The starting design was a 112-residue nanobody modelled against a DUF1488 family protein from Methylobacterium sp. P1-11. All structures and binding effects were computed, not measured.

Target sequence: MLALDAGSAHRSRAYRTFRLDRAGRVCSAEILSAEDDTQARRRARAMVERDAIELWERTRFLGRFEPIVPAIQEPPAR

Starting nanobody: EVQLVESGGGLVQAGGSLRLSCVASGIDIELEFLAWYRQPPGNERDWVATIMPSRTNFADSVKGRFTVSRDNAKNTLYLQMNSLEPEDTATYYCWDVLKKIWGQGTLVTVSS

Modelled complex:
């Protein structure tokens, strides 16, 4: 079986990543290319900073990745 | 070409209801991530709702009063606004989150 070596057998799939604030407003949205759900989840998790990241493929919800410990306690006015 | 066209705005008394429409072309509304925003006169645009395929998030100021629905056959997103208050007065915009396209807006005026 040549599943991995058939370079054209791997199709890059378009995933959608959304950065959401605590109220559920989408602060940014980007297309994320990945080979499969596992790679997409790993890349989406790496995008997490202050706000949550949601990962979708078309209408399929694949996960929400949140900051484990929010580091910022003050408003950005500073 | 992707277009979003809002309609249904108008003058309504406080406590009243309106339904806004956002008709889409060039995209499939069933597959899109959409949002409603509003711009009160002389102010910045405020977020109202984010519409995802299986879920909607609302700003706190409109929760319980506003709901959304889709009509996939007409490629149309609706915003049902109930218990309207004067502070809901604004131009309402439909927004495609990924394509970053605004509609032209529809004006809602809520009188006391």
């Amino acid at each position: 079986m040549l599943a991995l070596d058939a370079g054209s057998a791997h199709r890059s799939r378009a995933y959608r990543t959304f950065r959401l604030d605590r109220a559920g407003r989408v602060c940014s949205a980007e297309i994320l290319s990945a080979e499969d759900d596992t790679q997409a989840r790993r890349r989406a998790r790496a995008m997490v900073e202050r706000d949550a990241i949601e990962l979708w493929e078309r209408t399929r919800f694949l996960g929400r990745f949140e900051p484990i410990v929010p580091a910022i306690q003050e408003p950005p006015a500073r | 070409e992707v277009q979003l066209v809002e309609s249904g705005g108008g003058l309504v008394q406080a406590g009243g209801s309106l339904r806004l429409s956002c008709v889409a072309s060039g995209i499939d509304i069933e597959l899109e991530f959409l949002a409603w925003y509003r711009q009160p006169p002389g102010n910045e645009r405020d977020w109202v709702a984010t519409i995802m395929p299986s879920r909607t998030n609302f700003a706190d100021s409109v929760k319980g009063r506003f709901t959304v629905s889709r009509d996939n056959a007409k490629n149309t997103l609706y915003l049902q606004m109930n218990s309207l208050e004067p502070e809901d007065t604004a131009t309402y915009y439909c927004w495609d989150v990924l394509k970053k396209i605004w509609g032209q807006g529809t004006l809602v005026t809520v009188s006391s």

Residues are numbered sequentially along each chain, not by an antibody scheme. The nanobody covered a hydrophobic patch on the target's strands: Phe33 (CDR1) lay against target Phe18 and Trp56, Met52 and Pro53 (CDR2) against Trp56, and Val97 and Leu98 (CDR3) against Phe18 and its neighbours. Framework Trp47 rested on the target's Ala23–Arg25 loop, where binder Thr50 and Asn57 hydrogen-bonded to the Gly24 backbone. Binder Arg55 formed a salt bridge with target Glu54, close to the like-charged target Arg64. Each round mutated the template, the best design up to that point.

## Round 1

In the presence of Leu31Gln/Phe33Tyr/Thr50Tyr/Val97Ile, predicted binding was greatly diminished. Gln31 hydrogen-bonded to target Arg58, replacing a backbone bond to Arg16, and Tyr33 bonded to the Arg58 backbone. Tyr50 exchanged the bond to target Gly24 for one to Val26, while Ile97 lost contact with Val26. The tyrosines may have shifted the fit, but no single mutation could be blamed.

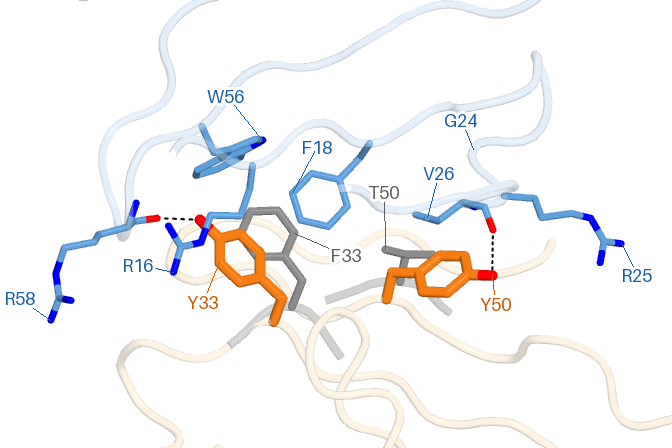
Phe33Tyr and Thr50Tyr near target Phe18, Gly24, Val26 and Arg58, with old side chains gray, new ones orange and target residues blue. Throughout, dashed lines are the polar contacts of just the one model drawn; the text goes by what most predictions agree on, which may be fewer bonds.

## Round 2

With Leu31Asp/Phe33Tyr/Met52Val/Asn57Thr in place, the binder was predicted to underperform the template. Asp31 formed a salt bridge with target Arg58, and Tyr33 again bonded to that residue's backbone. Val52 still reached target Trp56, but Thr57 lacked the hydrogen bond to Gly24. The new polar contacts may not have repaid the cost of shedding water.

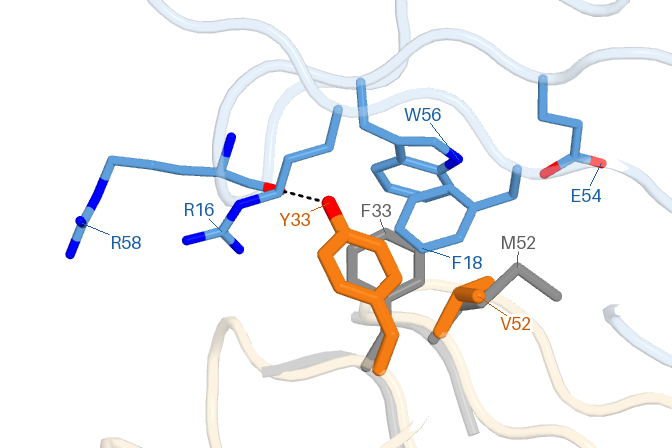
Phe33Tyr and Met52Val with target Phe18, Trp56 and Arg58.

## Round 3

Against the target, the Asn57Arg/Phe58Tyr form performed worse than the template in the prediction. Arg57 gave up the hydrogen bond to target Gly24 and paired with Glu54, but also approached Arg64, where repulsion could have offset the gain. Binder residue 58 only grazed target Ala23 in either form.

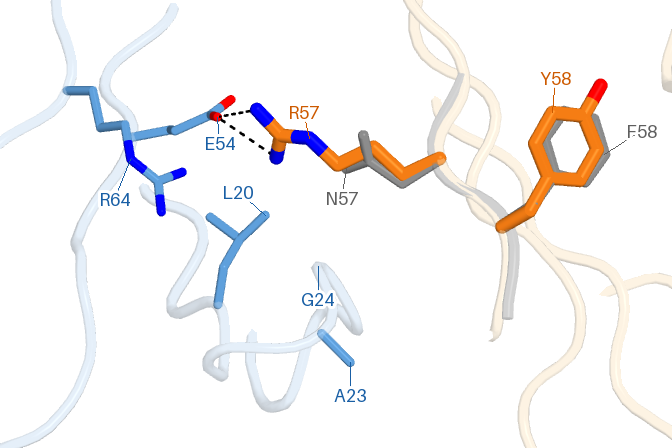
Asn57Arg and Phe58Tyr with target Ala23, Gly24, Glu54 and Arg64.

## Round 4

For Phe33Tyr/Pro53Leu, modelled binding deteriorated relative to the template. Tyr33 retained target Phe18 and Trp56 and added its bond to the Arg58 backbone, while Leu53 met Trp56 and Thr59 as proline had. Binder Asn57 lost its bond to target Gly24. The bulkier side chains may have fitted less well around Trp56.

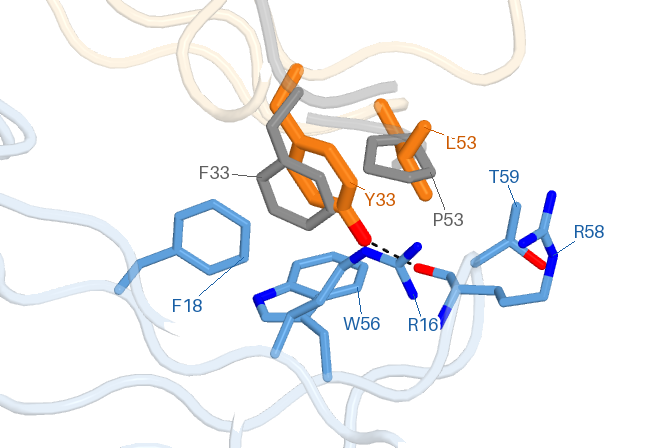
Phe33Tyr and Pro53Leu with target Phe18, Trp56, Arg58 and Thr59.

## Round 5

Val97Ile alone gave a probable improvement in predicted binding and became the template. Isoleucine kept valine's contacts with target Phe18 and Val26, and its extra methylene presumably filled this hydrophobic site more completely. Binder Phe33 gained contact with target Arg16, and the gain came despite Asn57 losing its bond to Gly24.

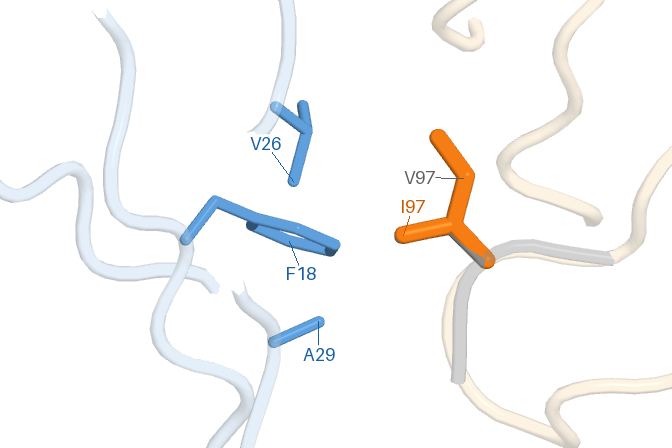
Val97Ile with target Phe18, Val26 and Ala29.

## Round 6

In the presence of Phe33Met/Leu98His, computed binding fell sharply. Met33 kept the same partners, target Arg16, Phe18 and Trp56, but offered them no aromatic ring. His98 extended to target Glu30 and Ile31 and hydrogen-bonded to the Thr17 backbone. Losing the ring or placing a polar group beside Phe18 could each have outweighed the wider contact.

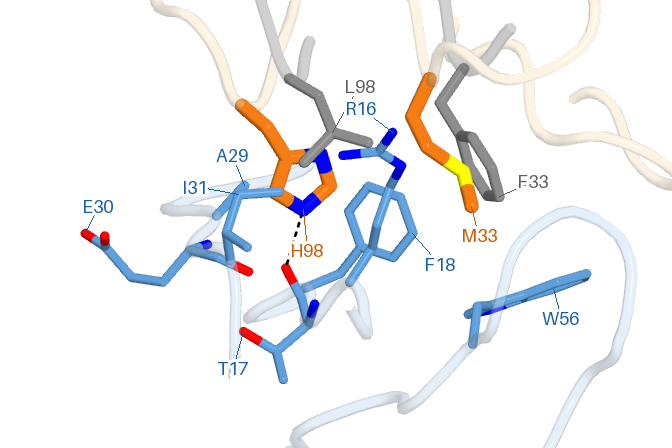
Phe33Met and Leu98His with target Arg16, Thr17, Phe18 and Trp56.

## Round 7

With Met52His/Leu98Asp in place, the binder was predicted to fall far short of the template. No reliable bound arrangement emerged, so new contacts could not be assigned. Met52 had lain against target Leu20 and Trp56, and Leu98 against Arg16, Phe18 and Ala29. Polar or charged groups probably suited these largely nonpolar surfaces poorly.

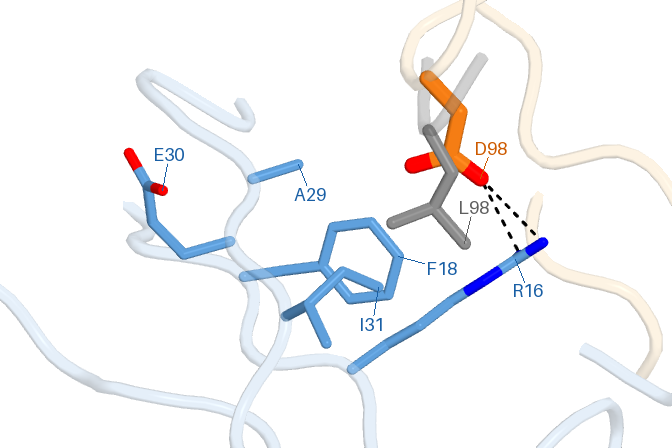
Leu98Asp with target Arg16, Phe18 and Ala29.

## Round 8

The Thr50Tyr form was computed to perform worse than the template. Threonine's bond to the target Gly24 backbone gave way to contact with Arg25 and Val26 and a bond to the Val26 backbone. Binder Asp46 gained a salt bridge with target Arg25, but Trp47 lost Ala23 and Phe33 lost Arg16. The large ring probably displaced the binder from its seat on the loop.

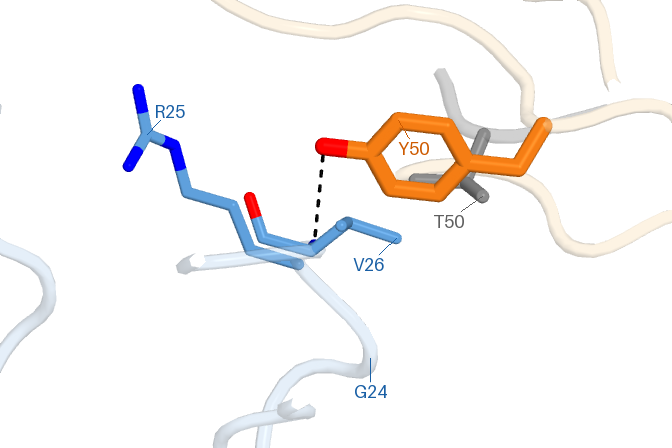
Thr50Tyr with target Gly24, Arg25 and Val26.

## Round 9

For Phe33Trp/Leu98Arg, predicted binding deteriorated severely, and the complex could not be modelled with confidence. Both original side chains had touched target Arg16 and Phe18. Tryptophan may have been too large there, and arginine would have brought positive charge near Arg16, but neither explanation could be checked against contacts.

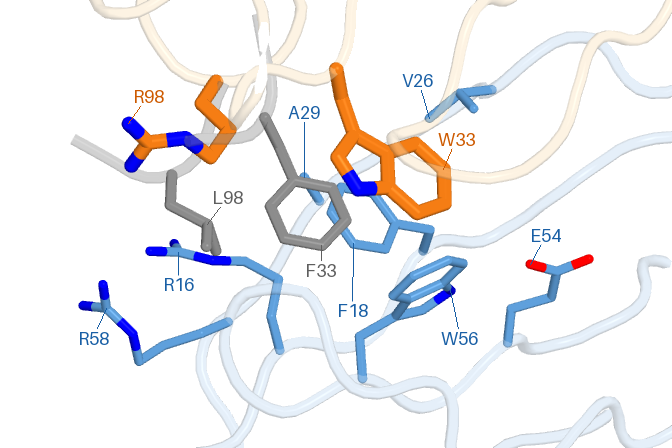
Phe33Trp and Leu98Arg with target Arg16, Phe18 and Trp56.

## Round 10

Leu31Ser/Pro53Ala brought a likely improvement in modelled binding and was carried forward. Residue 31 left target Thr59 and made a backbone hydrogen bond to Arg16, while Ala53 kept Trp56 but released Thr59. Binder Leu98 moved from target Phe18 toward Glu30 and Ile31. Smaller side chains may have let the loops settle, although their contributions were not separated.

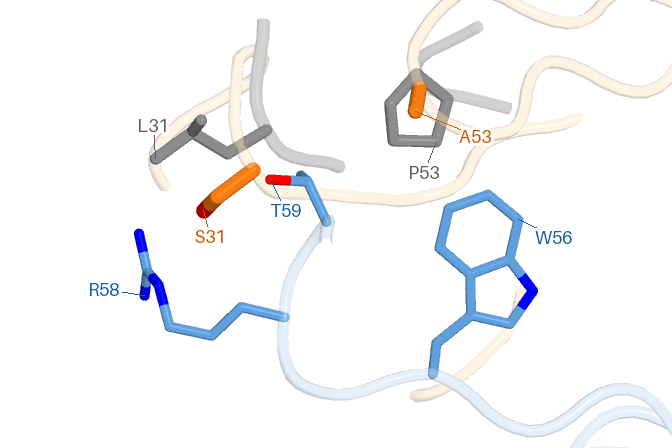
Leu31Ser and Pro53Ala with target Trp56, Arg58 and Thr59.

## Round 11

In the presence of Glu30Gly/Ser31Ile/Asn57Arg/Phe58Tyr, predicted binding was diminished. Ile31 traded the backbone bond to target Arg16 for contact with Thr59. Arg57 reached target Leu20 and Glu54 but again sat near Arg64, and binder Thr50 lost its bond to Gly24. Binder residues 30 and 58 stayed marginal, so the lost bonds and charge crowding were the likelier causes.

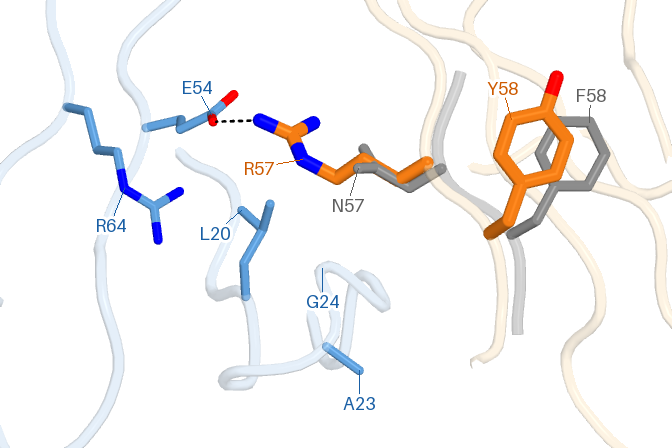
Asn57Arg and Phe58Tyr with target Leu20, Gly24, Glu54 and Arg64.

## Round 12

With Met52Trp/Leu98Phe in place, the binder was expected to underperform the template by a wide margin. Trp52 kept methionine's partners, target Phe18 and Trp56, and Phe98 added Thr17 and Phe18. However, binder Ile97 lost Phe18 and Thr50 lost its bond to Gly24, suggesting that the added bulk pushed neighbouring residues out of position.

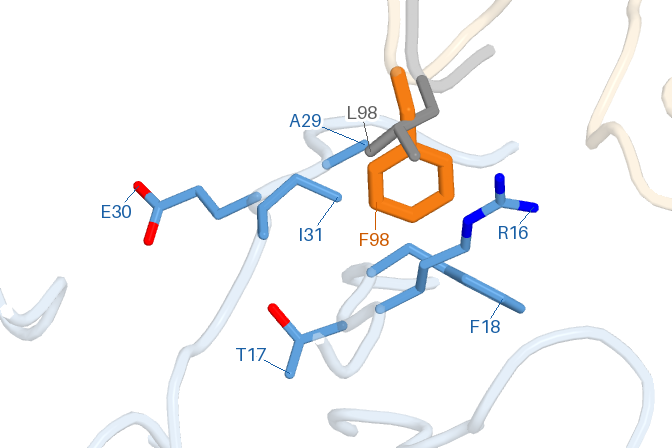
Leu98Phe with target Arg16, Thr17, Phe18 and Ile31.

## Round 13

The Arg55Val form performed far worse than the template in the prediction. The salt bridge to target Glu54 disappeared, and valine found no lasting partner. Binder Leu98 also shifted from target Ala29, Glu30 and Ile31 to Phe18. As the only mutation, this pointed to the charge and reach of Arg55 as an anchor.

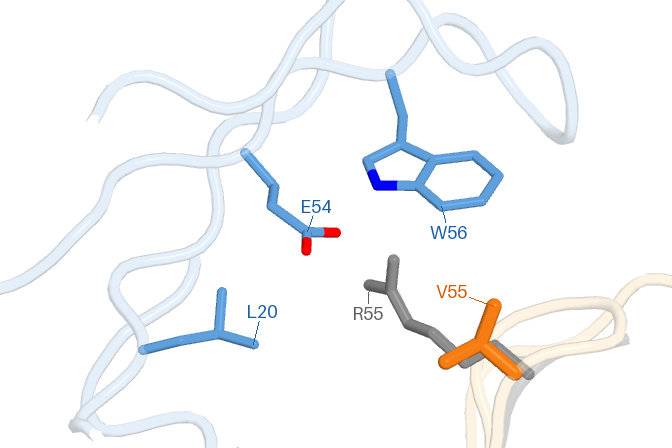
Arg55Val with target Leu20, Glu54 and Trp56.

## Round 14

For Ser31His/Glu32Gln/Arg55Lys/Phe58Tyr, computed binding declined. Lys55 preserved the salt bridge to target Glu54 and touched Trp56. His31 exchanged the backbone bond to target Arg16 for contact with Thr59, Gln32 lost a faint contact with Arg16, and Tyr58 stayed peripheral. Binder Thr50 again lost its bond to target Gly24. Whether lysine alone could replace arginine remained unresolved.

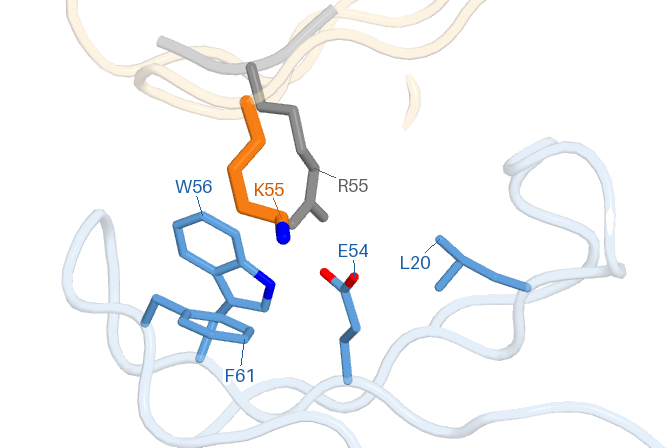
Arg55Lys with target Glu54, Trp56 and Phe61.

## Round 15

Asp28Gly/Glu32Asp/Asn57Thr/Leu98Ile produced a probable gain in predicted binding and became the template. Ile98 left target Ala29, Glu30 and Ile31 and sat against Arg16 and Phe18. Asp32 and Ala53 both gained target Thr59, and Phe33 gained Arg58. Thr57 only brushed the target's Gly24 loop, and residue 28 remained off the interface. A snugger fit around the aromatic patch was plausible, but no one mutation could be credited.

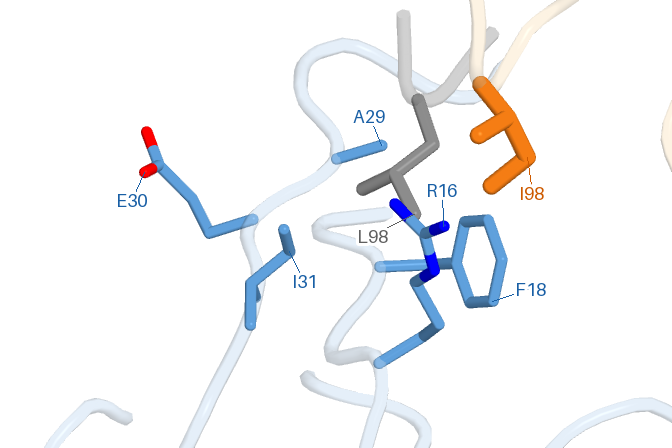
Leu98Ile with target Arg16, Phe18, Ala29 and Ile31.

## Round 16

In the presence of Glu30Asn/Ala53Gly/Ser54Asp/Thr57Arg, modelled binding was weakened. Gly53 lost target Thr59 and most of its contact with Trp56, probably for want of a methyl group. Arg57 once more paired with target Glu54 at the price of approaching Arg64. Binder Asn30 and Asp54 made no stable contact.

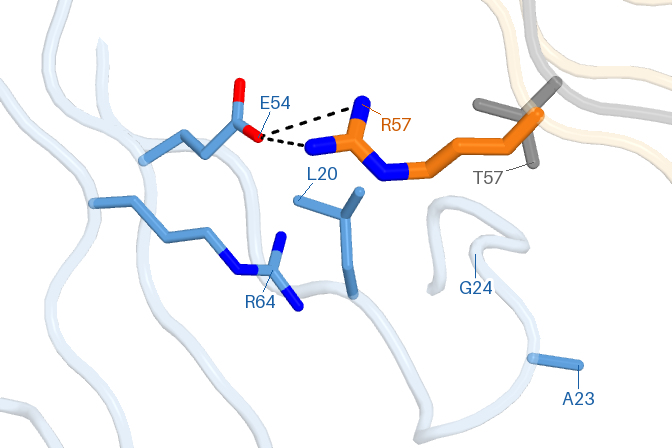
Thr57Arg with target Leu20, Gly24, Glu54 and Arg64.

## Best design and target preferences

The best design came from round 15 and carried Asp28Gly/Leu31Ser/Glu32Asp/Pro53Ala/Asn57Thr/Val97Ile/Leu98Ile. It was predicted to bind far better than the starting nanobody, with a confidently modelled interface.

Final sequence: EVQLVESGGGLVQAGGSLRLSCVASGIGIESDFLAWYRQPPGNERDWVATIMASRTTFADSVKGRFTVSRDNAKNTLYLQMNSLEPEDTATYYCWDIIKKIWGQGTLVTVSS

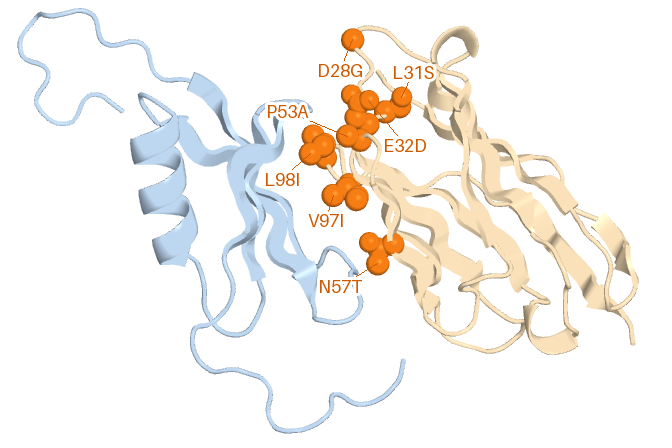
The whole final complex, with the target pale blue, the binder pale orange and side chains that differ from the start as orange spheres.

The predictions favored moderately sized hydrophobic side chains over target Phe18 and Trp56: phenylalanine at binder position 33, methionine at 52, alanine at 53 and isoleucine at 97 and 98. Of these, only Ile97 was tested in isolation. Around this core, they favored Arg55 paired with target Glu54 and a small Thr50 bonded to the Gly24 backbone, with framework Trp47 and Tyr37 resting on the same target loop. Serine at binder position 31 and aspartate at 32 accompanied predicted gains.

The predictions disfavored tyrosine at binder position 50 and valine at 55. Designs also fared worse whenever they replaced Phe33 or Met52, put a polar, charged or aromatic residue at 98, or placed Arg57 near target Arg64, although these mutations always came with others. Extra hydrogen bonds and salt bridges often accompanied predicted losses, so a close fit over the hydrophobic patch, with the existing anchors intact, appeared to matter more.